How can a small helical protein grip a surface where greasy side chains lie among charged ones and exposed backbone? It must cover the nonpolar parts while giving partners to the polar groups it takes away from water. The target here is the mitochondrial large ribosomal subunit protein uL30m from Leotiomycetes, possibly just one domain of it, and the binder is an 83-residue minibinder. All structures and binding verdicts here come from computation, with nothing measured.

Target sequence: MSYFRITLMRSGIGLTKRTQGVLKALGLRQRMKTVFYPVTPEVAGQIMKVKELVSVREVDRALTVQELIAERKPDTGFYMEKAVPR

Starting binder sequence: DAAQHRLAVRVARIIEARNQAGLSPANMRLYLRRADPLYDEVRRLLASGDYTSEEVNALLDRIERILAEVVAKNRADELANHQ

In silico complex, binder last:
């Protein structure tokens, strides 16, 4: 089973209600948010409706939130490592 | 279904190829103006469930040709600006 990895690259603010509805249905509420859905024609149809706003690629599994955080380079206060021996 | 899966993946690959092409805003609008009716037809066929892989792949072939033409124009525009 493979998944679409979908990332919102541009805000849907100011676009039609239909377009914003598609983004809401996909759970894409903020720029750079990433969601995973099974590869199906139905999801492909939704992606096509918002194709200019999203980045999409096929992946072999859905990542958790923790895995997504670890994958991205931190530009904020992300901890390097917990100091367990303290 | 394997055929449906391959079509869905192909759609995603074409969208990502466009994203990675780095088209100027003008060339992005040119691409969308030409390709959007074809994307609409692909979406209609996939939603209907009454289609062949050949029908959908023919539309996707046309979208890829449009992308290639616009990418070539975009590259030519960049070269003209660097003379």
């Amino acid at each position: 089973m493979s998944y679409f990895r979908i990332t919102l690259m541009r805000s849907g603010i100011g676009l039609t209600k239909r377009t914003q509805g598609v983004l809401k249905a996909l759970g894409l509420r903020q720029r750079m948010k990433t969601v995973f859905y099974p590869v199906t024609p139905e999801v492909a149809g939704q992606i096509m409706k918002v194709k200019e706003l999203v980045s999409v690629r096929e992946v072999d599994r859905a990542l958790t939130v923790q895995e997504l955080i670890a994958e991205r380079k931190p530009d904020t206060g992300f901890y390097m490592e917990k100091a367990v021996p303290r | 279904d394997a055929a449906q899966h391959r079509l869905a993946v192909r759609v995603a690959r074409i969208i990502e190829a466009r994203n990675q092409a780095g088209l100027s805003p003008a060339n992005m609008r040119l691409y969308l103006r030409r390709a959007d009716p074809l994307y609409d037809e692909v979406r209609r066929l996939l939603a209907s469930g009454d289609y062949t892989s050949e029908e959908v792949n023919a539309l996707l072939d046309r979208i890829e040709r449009i992308l290639a033409e616009v990418v070539a124009k975009n590259r030519a525009d960049e070269l003209a600006n660097h003379q």

The binder meets the target with its first and second helices. Each candidate is made from, and compared with, the best design so far, called the template.

Q: What happens with the binder replacements Ala12Ser and Arg43Lys?

A: The candidate ranks far lower. In the template, Ala12 on the first helix rests against target Phe4 and Val56, while Arg43 on the second lies along target Gly45, Met48 and Lys49. The candidate cannot be placed reliably on the target. A hydroxyl in a nonpolar spot or a shorter basic side chain could be responsible.

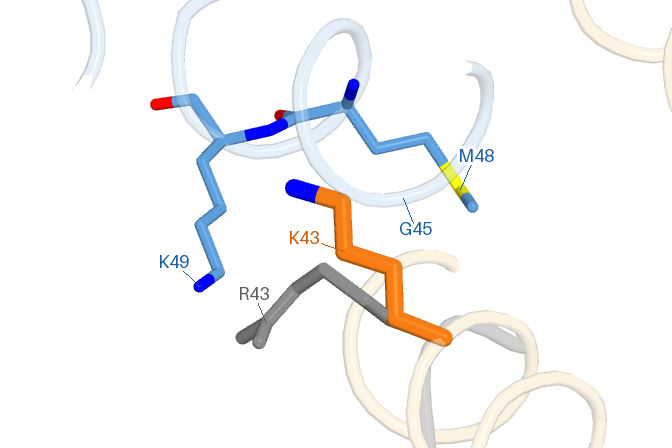
Arg43Lys near target Gly45, Met48 and Lys49, with the candidate overlaid on the template's pose; close-ups show old side chains gray, new ones orange and target residues blue. Throughout, dashed lines are the polar contacts of just the one model drawn; the discussion ignores those that don't recur across predictions.

Q: How do Val9Tyr and Ala12Val fare?

A: The calculation strongly disfavors them. Val9, on the first helix, originally touches target Val39 and Glu58. Both replacements add bulk, so crowding is plausible, but no dependable bound arrangement emerges to show where.

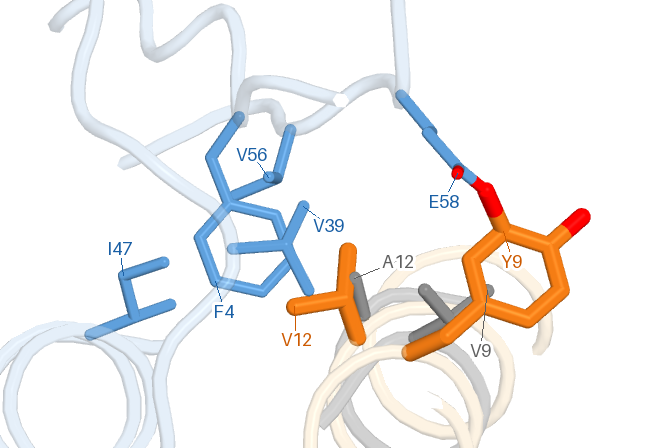
Ala12Val and Val9Tyr with target Phe4, Val39, Ile47, Val56 and Glu58.

Q: What does Arg18Pro do?

A: It is predicted to be very harmful. Arg18 hydrogen-bonds to the backbone of target Lys51, whereas proline makes no lasting target contact. Proline also lacks the amide hydrogen that a helix needs, so it may distort the first helix. New packing by binder Val11, Ile15 and Glu16 does not compensate.

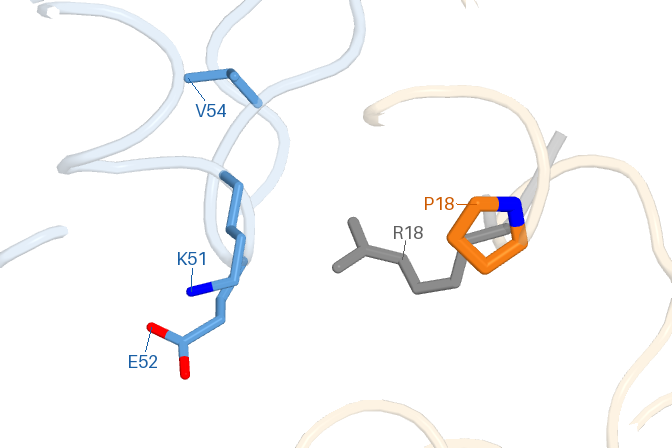
Arg18Pro beside target Lys51, Glu52 and Val54.

Q: What about His5Thr, early in the first helix?

A: This candidate is predicted to bind worse. His5 hydrogen-bonds to target Ser2 and leans on Val39. Threonine loses the bond and only grazes Val39, probably because it is too short.

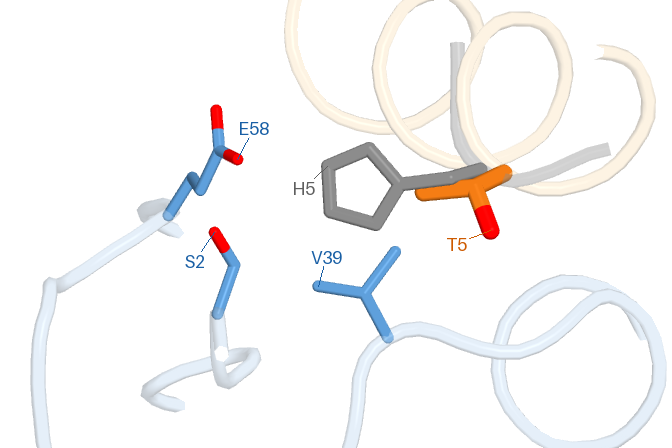
His5Thr with target Ser2, Val39 and Glu58.

Q: How does Asp1Ser, at the binder's amino terminus, compare?

A: It ranks higher and becomes the template. Neither residue keeps a contact with the target, so the contacts do not explain the gain.

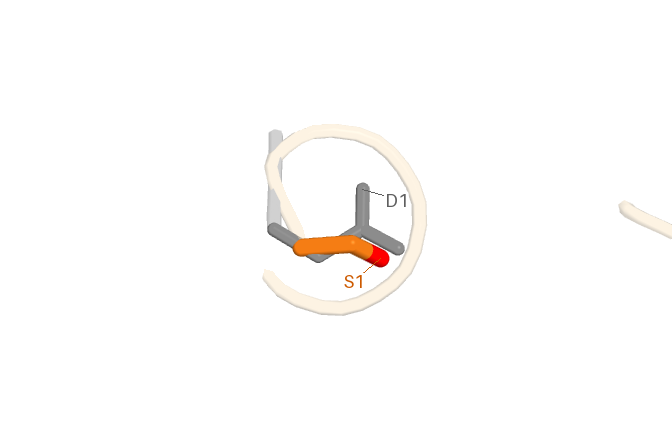
Asp1Ser, with no target residue near enough to draw.

Q: What follows from His5Phe with Tyr39Phe?

A: The pair is disfavored by the calculation. Phe5 touches target Ser2 and Val39 but cannot form histidine's hydrogen bond. On the second helix, Phe39 keeps tyrosine's packing against target Met48 and Lys51. Binder Ala8 and Val9 also lose some packing. The missing bond is a reasonable suspect, as with threonine, though neither replacement is isolated.

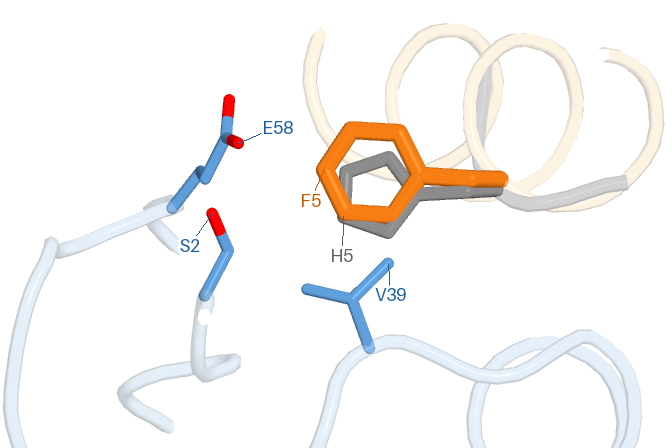
His5Phe near target Ser2, Val39 and Glu58.

Q: Where do Asn19His and Tyr39Gln rank?

A: They rank far lower. Asn19, on the first helix, hydrogen-bonds to the backbone of target Val54; histidine gives this up and lies against Met9 and Ser55. Gln39 still touches target Met48 and Lys51, even adding a hydrogen bond to the latter. Losing the backbone bond or the broad aromatic ring may outweigh that addition.

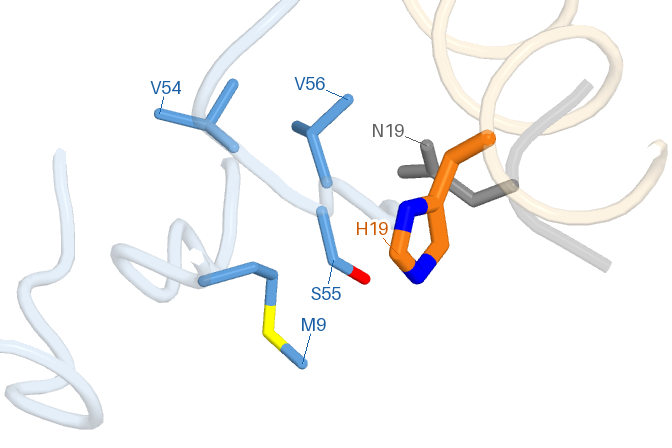
Asn19His with target Met9, Val54, Ser55 and Val56.

Q: What is the effect of Arg43Ala?

A: The candidate is predicted to bind much worse. Arginine spans target Gly45, Met48 and Lys49, but alanine reaches only Lys49, and binder His5 loses its bond to target Ser2. The long side chain seems to serve as a cover for this target helix.

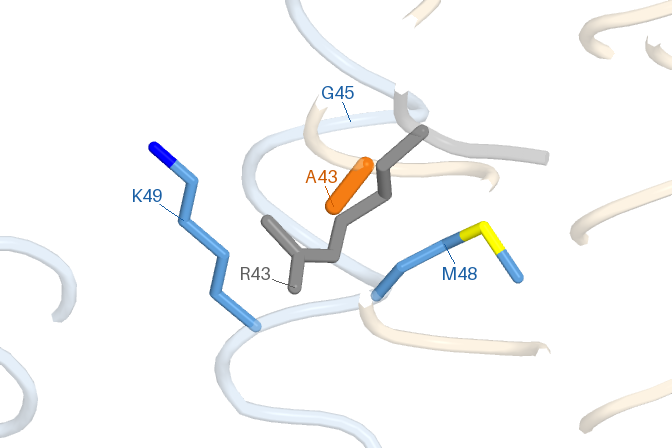
Arg43Ala against target Gly45, Met48 and Lys49.

Q: How does Ala8Val, on the first helix, turn out?

A: It is predicted to be helpful and joins Ser1 in the template. Where alanine touches target Phe4, valine also reaches Pro41 and Ala44, apparently filling spare nonpolar space. Binder His5 gains a hydrogen bond to target Glu58, and binder Leu32 meets Glu52. The gain comes despite Asn19 losing its backbone bond, which suggests that bond is dispensable.

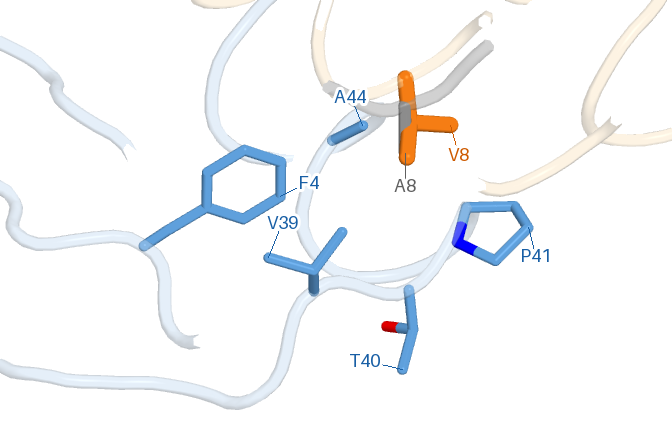
Ala8Val among target Phe4, Val39, Thr40, Pro41 and Ala44.

Q: Does Arg13Lys matter?

A: It is predicted to be harmless, with no clear gain, so the template stays. Arg13 on the first helix merely brushes target Glu58, and lysine keeps the charge without a persistent contact. There seems little to lose here.

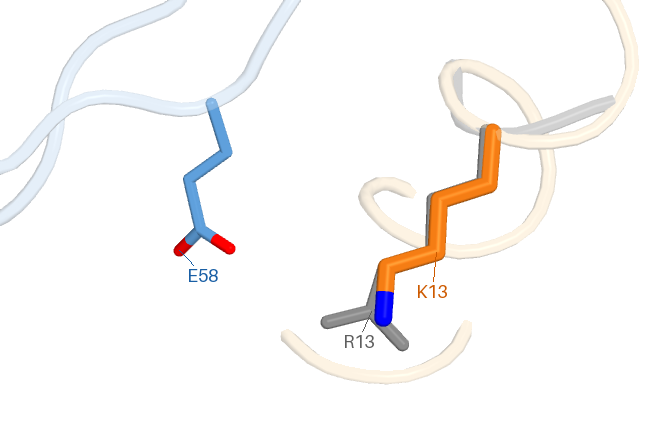
Arg13Lys near target Glu58.

Q: What comes of Val8Phe with Ala12Asp?

A: The pair is heavily disfavored. Val8 and Ala12 both sit against target Phe4, and with their replacements the model finds no trustworthy placement. A carboxylate facing target Phe4 and Val56 would be costly to bury, and the large ring might crowd its neighbors; either could be enough.

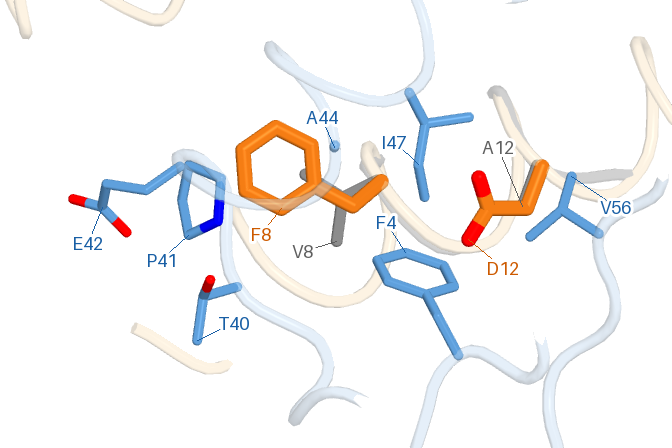
Val8Phe and Ala12Asp, overlaid on the template's pose, with target Phe4, Thr40, Pro41, Glu42, Ala44, Ile47 and Val56.

Q: And Leu46Met, on the second helix?

A: The ranking is essentially unchanged, and leucine stays. Both side chains only skim target Met48, consistent with an edge position that accepts either nonpolar shape.

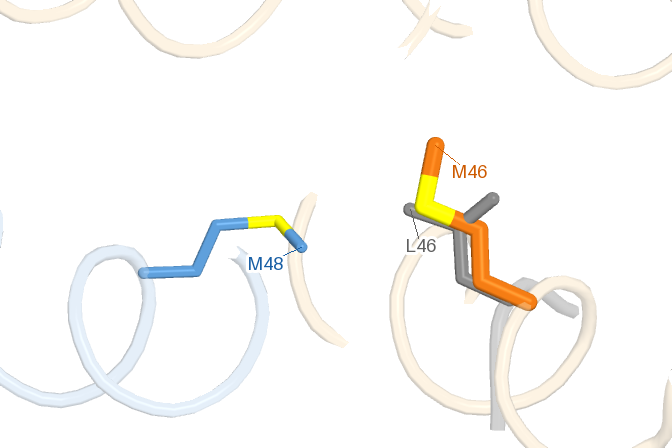
Leu46Met beside target Met48.

Q: What does Arg43Ala do now that the template carries Val8?

A: It again ranks far lower. Alanine retains only target Met48, giving up Gly45 and Lys49. Removing arginine also removes a positive charge close to target Lys49, but the lost packing appears to matter more than any relief from repulsion.

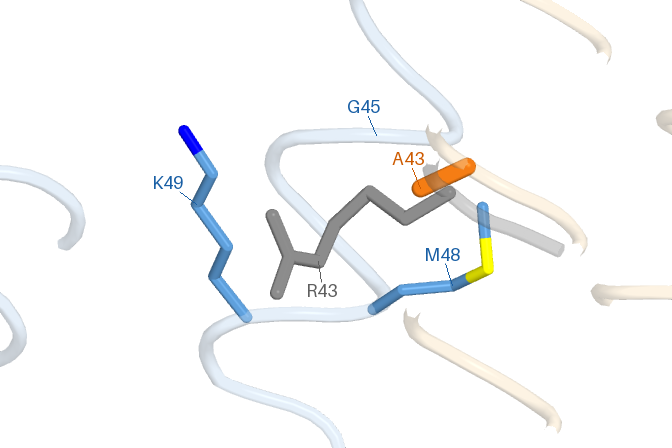
Arg43Ala in the Val8 template, with target Gly45, Met48 and Lys49.

Q: How do Gln4Val and Val8Leu fare together?

A: The calculation favors them, and both enter the template. On the first helix, Val4 has only a faint contact with target Pro41, against which glutamine packs. Leu8 keeps Pro41 and trades Phe4 and Ala44 for target Val39 and Thr40. Binder Arg18 adds a hydrogen bond to the backbone of target Val54. Leucine may suit the loop or stabilize its own helix better than valine, but the credit cannot be divided.

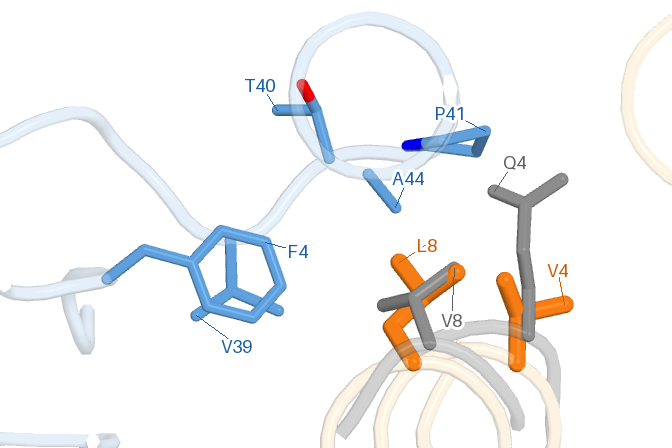
Val8Leu and Gln4Val with target Phe4, Val39, Thr40, Pro41 and Ala44.

Q: What happens with Leu8Phe and Glu16Asp?

A: Predicted binding is much worse. Phe8 keeps leucine's contacts and adds target Ala44. Glu16, on the first helix, hydrogen-bonds to target Ser55 and the backbone of Val56, while aspartate, one carbon shorter, scarcely reaches either. Those lost bonds offer the clearer explanation, although phenylalanine may contribute.

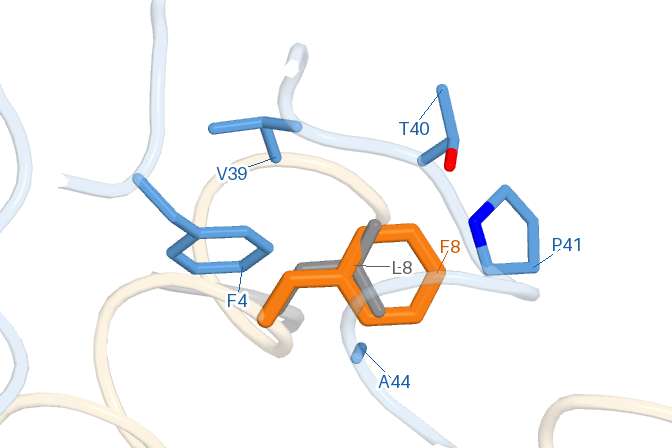
Leu8Phe among target Phe4, Val39, Thr40, Pro41 and Ala44.

Q: What results from Glu16Met with Asp36Glu?

A: Together they are predicted to be very harmful. On the second helix, Glu36 preserves aspartate's salt bridge to target Lys51. Met16 lies against target Arg57, abandoning the bonds to Ser55 and Val56, and binder Arg18 loses its contacts with Glu52 and Val54. This again suggests that the strand needs a polar partner, though position 16 is never changed alone.

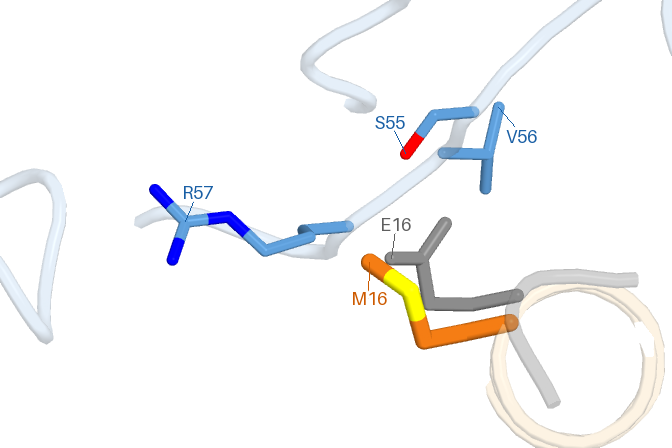
Glu16Met with target Ser55, Val56 and Arg57.

The best design overall carries Asp1Ser, Gln4Val and Ala8Leu. It ranks far higher than the start, and its interface is predicted with confidence.

Final binder sequence: SAAVHRLLVRVARIIEARNQAGLSPANMRLYLRRADPLYDEVRRLLASGDYTSEEVNALLDRIERILAEVVAKNRADELANHQ

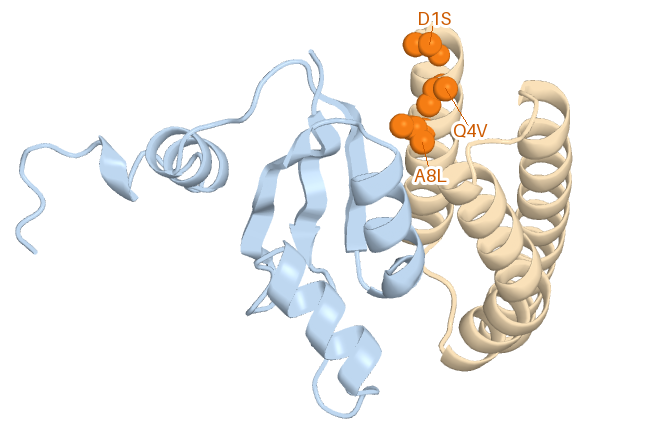
The final complex, with the target pale blue, the binder pale orange and side chains that differ from the start as orange spheres.

The predictions favor a first helix that combines fitted nonpolar side chains with polar ones of sufficient reach. Position 8 does well with a medium aliphatic residue, valine or leucine, near target Pro41. Ala12 sits against target Phe4 and Val56, with Val11 and Ile15 covering Met48. Around these, His5 hydrogen-bonds to target Ser2 and Glu58, Glu16 to Ser55 and the Val56 backbone, and Arg18 to the backbone of Lys51 and Val54.

On the second helix, the favored design keeps the long Arg43 across target Gly45, Met48 and Lys49, the aromatic Tyr39 on Met48 and Lys51, and the acidic Asp36 paired with Lys51. Positions 13 and 46 tolerate conservative replacements, and serine is preferred to aspartate at position 1 for reasons the contacts leave open.

The calculations argue most directly against alanine at 43, proline at 18 and threonine at 5. Larger or polar residues at 12, phenylalanine at 8 and loss of glutamate at 16 also look risky, although that evidence comes only from paired replacements.